# Designing a minibinder against a GNAT family acetyltransferase

The target was an acetyltransferase (GNAT) family protein from Actinomycetes, possibly a single domain of the full protein. The site comprised a strand near its N-terminus, an adjacent helical surface and nearby loops. All structures and binding outcomes described here were computed, and none was measured.

Target sequence: MPAGTTAVLIDHHTRVGEFVIQLAPQHRGHGIGTEATHLTLDYAFHITALHCVHLSVLAPNLGAIRAYEHAGFRRIGERRRSGLWLGRRVNDILMDAVPEDFPGESRITAA

Starting binder, 64 residues: SPFEVEVKAPELPRSIIEPYPGVEVEREGDIYRVRFGPEVPAEDAAELTEILTRRYESKLVVHF

Structure prediction before any mutation:
């Protein structure tokens, strides 16, 4: 049974991807999210050949931000008051990943 | 492979898939889920994925 799902929504004109992840509640914690994100970027860069994948994340979500950084995302800025956290306006942290920054070993190209 | 390409199209022509043995396609309404069997070379997966993602609204999906 899968613990969760990631997706990269692809704009077929620009070929820029948007990353999303869904984890079952019992699997939420550091480690599995990072590894799944890294694997997804591996496929996005080395099979699908995308040049850029981006996401936004609510600024209070420090755990997710750390997981994305470990998987190869880099903070590029923030959008002010664009997020909603329990009815309150918060900032979104903007992050992207590019093939040159892919950390560690690819399961696609290492074979 | 744990990844698939999800394509949204009213019809996905068989001629796009036919050159790639070992590729499985599952249709659900206007959604086609394209999966790559273990015998499919990475180069073929990359080629077909590029064709699909350039032509159709699509997403890469990974189950883990």
């Amino acid at each position: 049974m899968p613990a969760g799902t990631t997706a990269v929504l692809i704009d077929h004109h620009t070929r820029v991807g948007e990353f999303v992840i869904q984890l079952a509640p019992q699997h939420r914690g550091h480690g599995i999210g990072t590894e799944a994100t890294h694997l997804t970027l591996d496929y996005a860069f080395h099979i699908t050949a995308l040049h850029c994948v981006h996401l936004s994340v609510l600024a209070p979500n420090l755990g997710a931000i750390r997981a994305y950084e470990h998987a190869g995302f880099r903070r590029i800025g923030e959008r002010r008051r664009s997020g909603l956290w329990l009815g309150r306006r918060v900032n979104d942290i903007l992050m992207d990943a590019v093939p040159e920054d892919f950390p560690g070993e690819s399961r696609i190209t290492a074979a | 492979s744990p990844f698939e390409v999800e394509v949204k199209a009213p019809e996905l022509p068989r001629s796009i898939i036919e050159p790639y043995p070992g590729v499985e396609v599952e249709r659900e309404g206007d959604i086609y889920r394209v999966r790559f069997g273990p015998e499919v070379p990475a180069e073929d997966a990359a080629e077909l994925t590029e064709i699909l993602t350039r032509r159709y609204e699509s997403k890469l999906v990974v189950h883990f």

In the starting model, strand 4 of the binder paired with the target strand through backbone hydrogen bonds from S58, L60, V62 and F64. Binder helix 2 lay against target I10, H12, R15, I47 and T48, while the binder's N-terminus reached target Y43 and I47. Each round altered the working design, the best obtained up to that point, and was judged against it.

## The binder's N-terminus and the target helix

In round 1, F3R and R55T together were predicted to reduce affinity sharply. Binder F3, in strand 1, had rested against target Y43 and I47, whereas arginine made no lasting contact. Position 55, in helix 2, only grazed target H12 with either side chain. Replacing an aromatic ring with a flexible, charged group beside a nonpolar patch was the likelier cause, although the substitutions were not separated. Both were discarded.

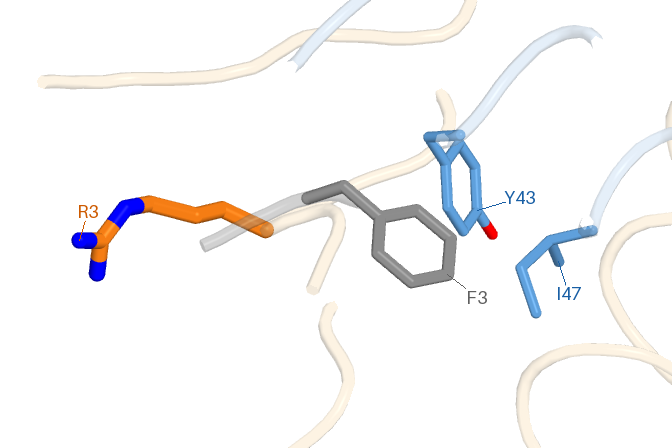
F3R is shown with target Y43 and I47, with the old side chain in gray, the new one in orange and target residues in blue. Dashes in these pictures mark polar contacts in a single prediction; the discussion ignores those that don't recur across predictions.

In round 2, P2F was an affinity-reducing substitution in the model. The binder's loop proline had lain against target Y43, but the larger phenylalanine found no stable partner. Proline restricts the backbone, and it may have held this end of the chain near the tyrosine. P2 was retained.

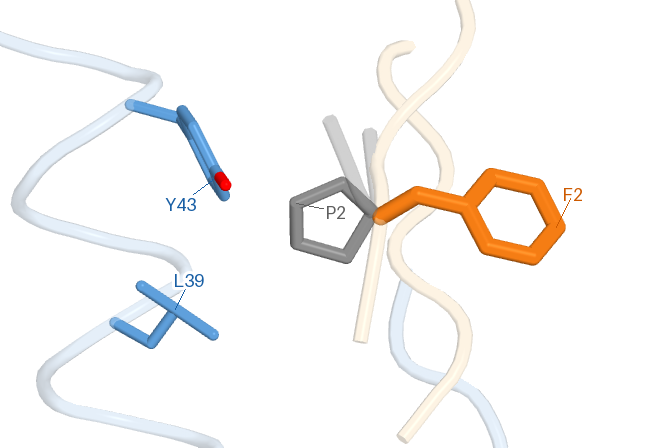
P2F is shown with target L39 and Y43.

## Helix 2 and the binder's C-terminus

Round 3 combined E50Y and F64L, and binding was expected to be much weaker than that of the working design. In helix 2, tyrosine made fuller contact with target R15 than glutamate had, but removed a negative charge near that arginine. At the end of strand 4, F64 had reached among target A3, G4, T5, T6, I21, L23, I32 and A36. Leucine kept only G4, T5 and A36, and lost the backbone hydrogen bond to A3. Either substitution could have contributed, and neither was kept.

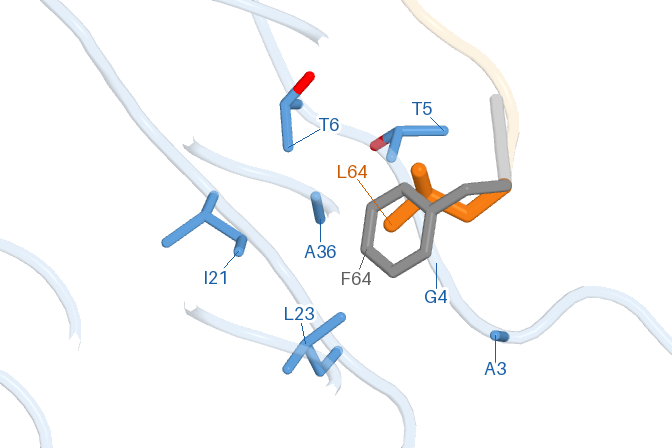
F64L is shown with target A3, G4, T5, T6, I21, L23 and A36.

Round 4 altered the binder by P2L and T53S, which loosened its predicted grip. Leucine merely brushed target L39 and Y43, so it too failed to reproduce the proline's contact. In helix 2, serine preserved the threonine's contact with target I10 and its hydrogen bond to R15, though with one methyl group less. This round could not apportion the loss, and both were dropped.

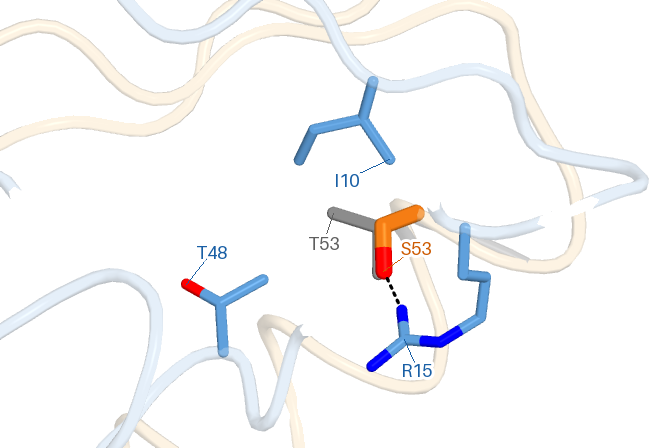
T53S is shown with target I10, R15 and T48.

In round 5, the computed outcome of A42V with T49A was an improvement. Both positions lay in helix 2. Valine kept the alanine's light touch on target I47 and extended it to I108. At position 49, threonine had sat against target T48, while alanine only skimmed I47 and T48. These small shifts did not clearly explain the gain, though alanine's preference for helices or valine's added nonpolar surface might have helped. The pair was carried forward as the new working design.

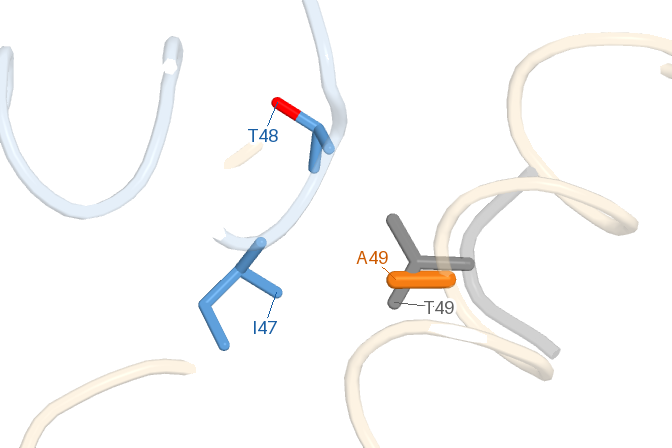
T49A is shown with target I47 and T48.

## Where helix 2 meets strand 4

In round 6, S58F was predicted to reduce affinity greatly. Binder S58, at the start of strand 4, had formed a backbone hydrogen bond with target I10. Phenylalanine lay against I10, but that bond disappeared. Nearby, binder T53 shifted from target I10 to T48, and binder R54 no longer rested on target R15. The bulky ring apparently displaced this end of the interface, and it was rejected.

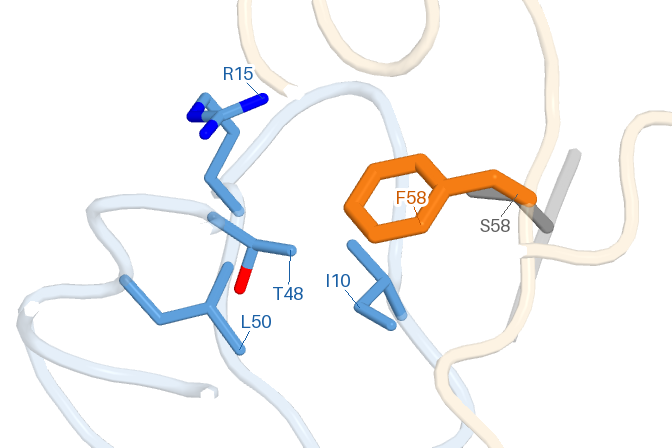
S58F is shown with target I10, R15, T48 and L50.

In round 7, R55A with S58N was a strongly affinity-reducing change in the model. Position 55 remained at the fringe of target H12. Asparagine at 58 made only glancing contact with target L9, I10 and H12, and the backbone bond to I10 was again absent. R55A could not be cleared of blame, but two quite different replacements of S58 had now lost the same bond, suggesting that the small serine suited the local geometry. Neither substitution was kept.

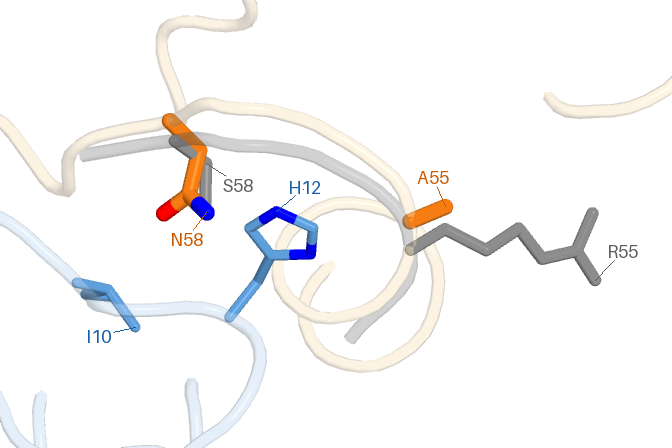
S58N and R55A are shown with target I10 and H12.

For L60Y, in round 8, binding was expected to be far weaker than that of the working design. Binder L60 had hydrogen-bonded to the backbone of target V8 while fitting its side chain among V8, Y43 and A44. The tyrosine variant could not be placed reliably, so its contacts were uncertain. A long, rigid ring bearing a hydroxyl was plausibly too much for this nonpolar space between strand and helix. Leucine stayed.

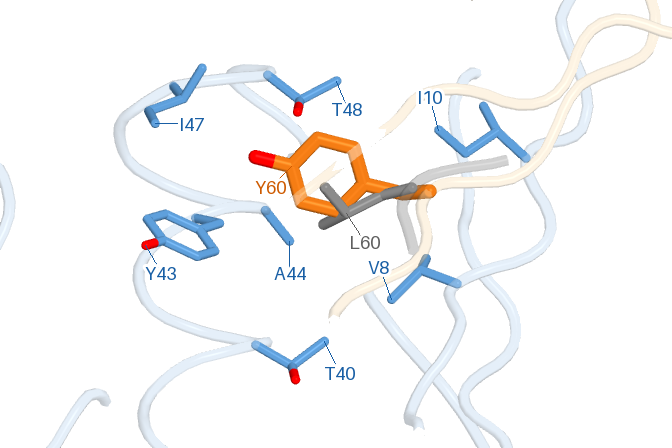
L60Y is shown with target V8, I10, T40, Y43, A44, I47 and T48.

Round 9 altered the binder by R54N, leaving its predicted grip about as it was. Binder R54, in helix 2, had made a backbone hydrogen bond to target H12 and lain against target R15 despite their like charges. Asparagine kept both contacts, removed the charge pairing and added a hydrogen bond to R15. This apparently better chemistry brought no clear benefit, perhaps because water competed for the polar groups. The working design kept R54.

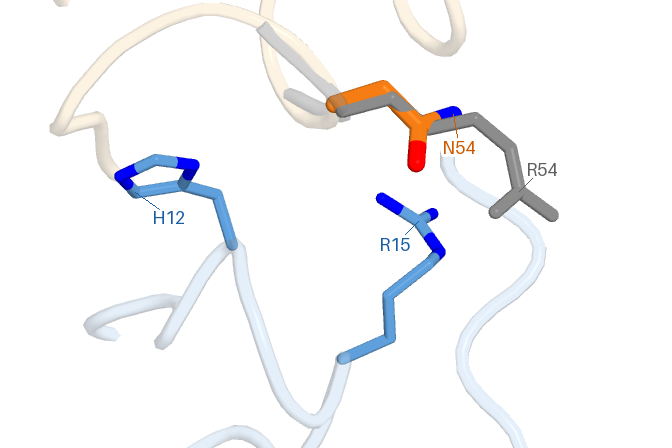
R54N is shown with target H12 and R15.

## Helix 2 and the middle of strand 4

In round 10, the computed outcome of T53V with V62R was a loss. Valine at 53 touched target I10 and T48 but had no hydroxyl to bond with R15. Arginine at 62, in strand 4, kept the backbone bond to target T6 but exchanged contacts with T40 and Y43 for one with L39. Binder P2 also lost target Y43, and binder F64 lost I21.

Binder E50 gained a salt bridge to target R15, and binder A49 settled against target I47 and T48, but these gains were evidently insufficient. The missing hydroxyl and the charge introduced beside a largely nonpolar surface were both plausible causes. The pair was discarded.

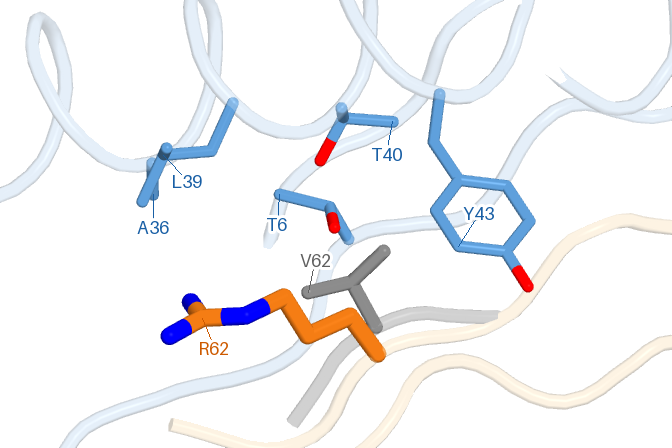
V62R is shown with target T6, A36, L39, T40 and Y43.

In round 11, binder substitution A49S was predicted to preserve affinity. Serine, like alanine, sat just within reach of target I47 and T48. A small side chain at this peripheral helix position seemed able to carry a hydroxyl without much consequence. With nothing gained, alanine remained.

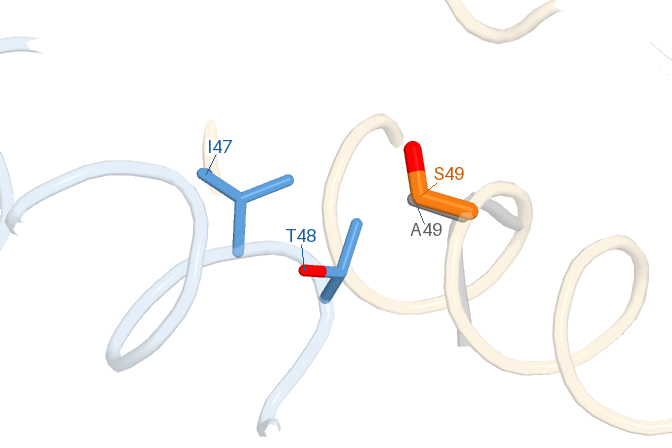
A49S is shown with target I47 and T48.

In round 12, A45E with E50L was an affinity-neutral change in the model. Both lay in helix 2. Glutamate at 45 skirted target Y43 as well as I47, while leucine at 50 lightly touched target R15, T48 and A49, where glutamate had touched R15, I47 and A49. Binder F3 and L60 gained target T48 and binder V62 gained L39, but L60 lost Y43. The two positions appeared tolerant, although opposing effects could have cancelled. The pair was not adopted.

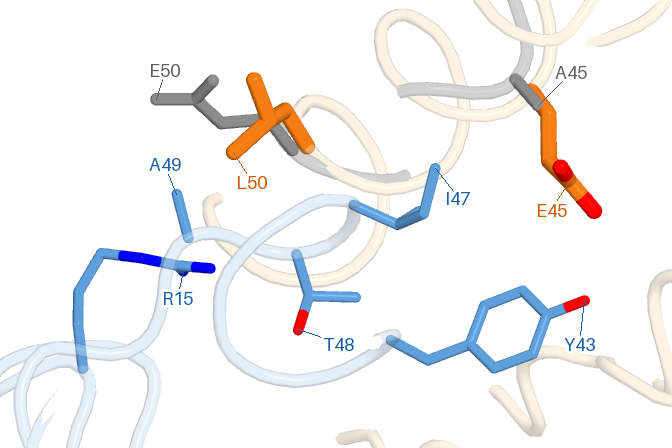
E50L and A45E are shown with target R15, Y43, I47, T48 and A49.

For T53S alone, in round 13, binding was expected to be weaker than that of the working design. Serine retained the contact with target I10 and the hydrogen bond to R15, and even added a backbone hydrogen bond to R15. The contacts therefore did not account for the loss. Threonine's methyl group may have filled space beside I10 or oriented the hydroxyl, and the same effect could have contributed in round 4. T53 was kept.

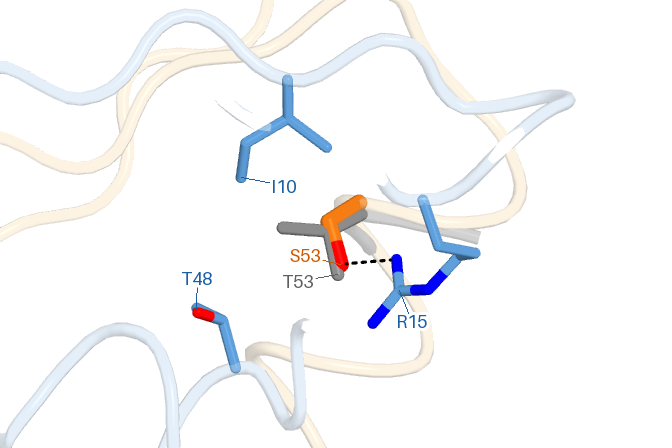
T53S is shown with target I10, R15 and T48.

## Along the target strand and its adjoining loop

Round 14 altered the binder by V61E, which loosened its predicted grip. Valine, in strand 4, had only brushed target T6 and A7. Glutamate lay against target T5, and binder H63 gained a hydrogen bond to T5, but binder F64 lost target I21. Because β-branched residues favor strands, valine may have served mainly to hold the pairing strand in shape. It was retained.

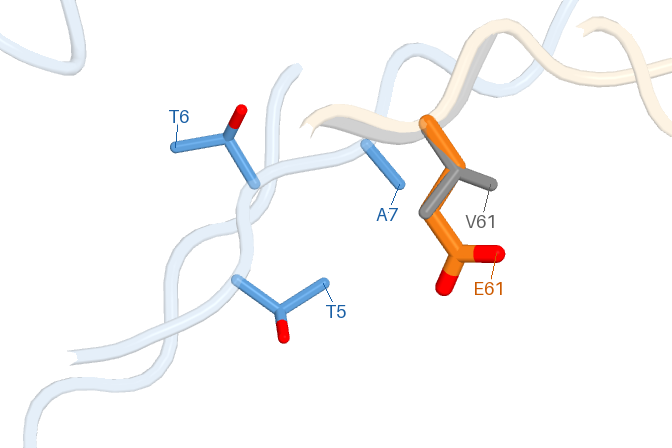
V61E is shown with target T5, T6 and A7.

In round 15, the computed outcome of R54E was essentially no change. Glutamate kept the backbone bond to target H12 and the contact with R15. It removed the like-charge pairing but formed no salt bridge. Since arginine, asparagine and glutamate all fared similarly, position 54 seemed to depend little on charge. R54 remained.

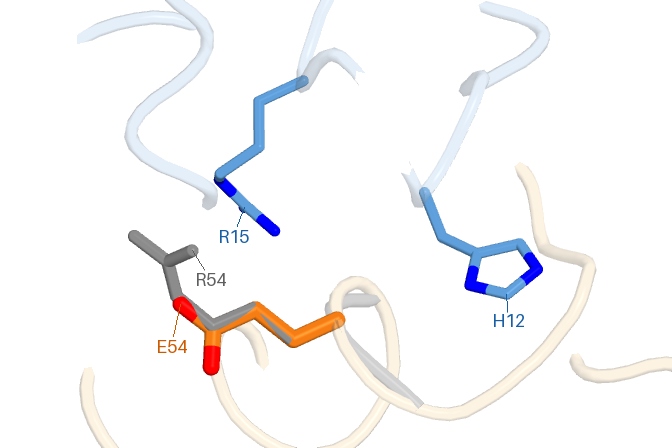
R54E is shown with target H12 and R15.

In round 16, L60I with F64L was predicted to preserve affinity. Isoleucine kept the interactions of binder L60 and added target T48, which binder T53 also gained. Leucine at 64 lost target T6, I21, L23 and I32, along with the backbone bond to A3. F64L was thus tolerable in this setting. Either isoleucine compensated for it, or the large loss in round 3 owed more to E50Y or to that earlier background. Neither substitution was carried forward.

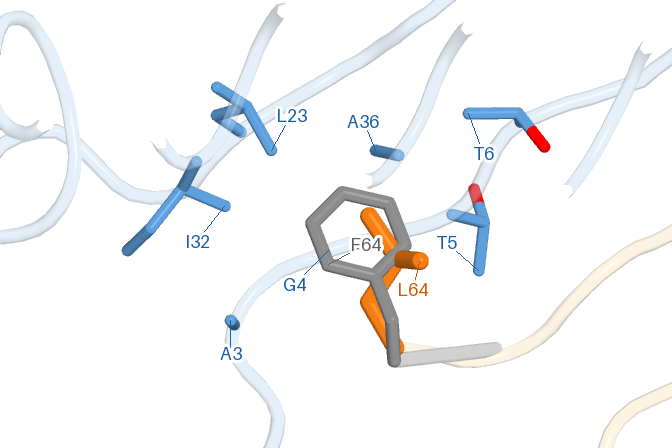
F64L is shown with target A3, G4, T5, T6, L23, I32 and A36.

In round 17, V62L was an affinity-enhancing substitution in the model. Leucine kept the backbone bond to target T6 and the contact with Y43, while trading T40 for L39. Binder F64 also gained target L39, although it no longer lay against A3 and G4, and binder P2 lost Y43. The longer nonpolar side chain probably bridged L39 and Y43 more effectively. Arginine had also reached L39, but carried a charge and had lost Y43. V62L entered the working design.

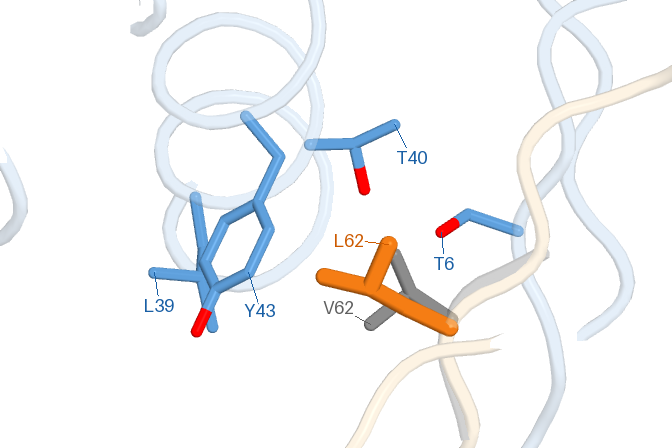
V62L is shown with target T6, L39, T40 and Y43.

## The complex and what the site favored

The best design carried A42V, T49A and V62L. It was predicted to bind far better than the starting design, and its interface was modelled with confidence.

Final binder: SPFEVEVKAPELPRSIIEPYPGVEVEREGDIYRVRFGPEVPVEDAAELAEILTRRYESKLVLHF

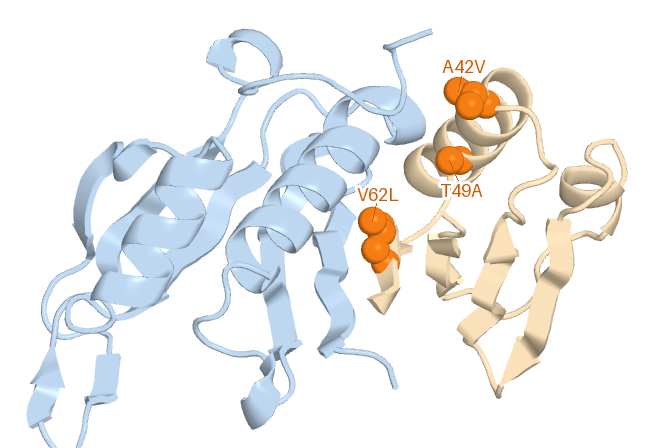
The whole final complex is shown with the target in pale blue, the binder in pale orange and the side chains that differ from the start as orange spheres.

The predictions favored a binder strand paired with the target from A3 to I10, with nonpolar side chains facing the adjacent helix. On the binder, this meant a small serine at 58, a strand-forming valine at 61, and leucine at 62 against target L39 and Y43. Position 60 suited leucine, or possibly isoleucine, against target V8, Y43 and A44. Phenylalanine at 64 covered target T6, A36 and L39, although it was not shown to be indispensable.

Beside the strand, the models favored binder T53, whose side chain offered both nonpolar surface to target I10 and a hydroxyl to R15. They also supported keeping binder F3 against target Y43 and I47, proline at 2, and the V42 and A49 pair in helix 2. Binder position 54 accepted positive, neutral and negative side chains.

The predictions argued against bulky rings at binder positions 2, 58 and 60, and against glutamate at 61. Less certainly, because these came from paired substitutions, they disfavored arginine at 3 or 62, asparagine at 58 and tyrosine at 50.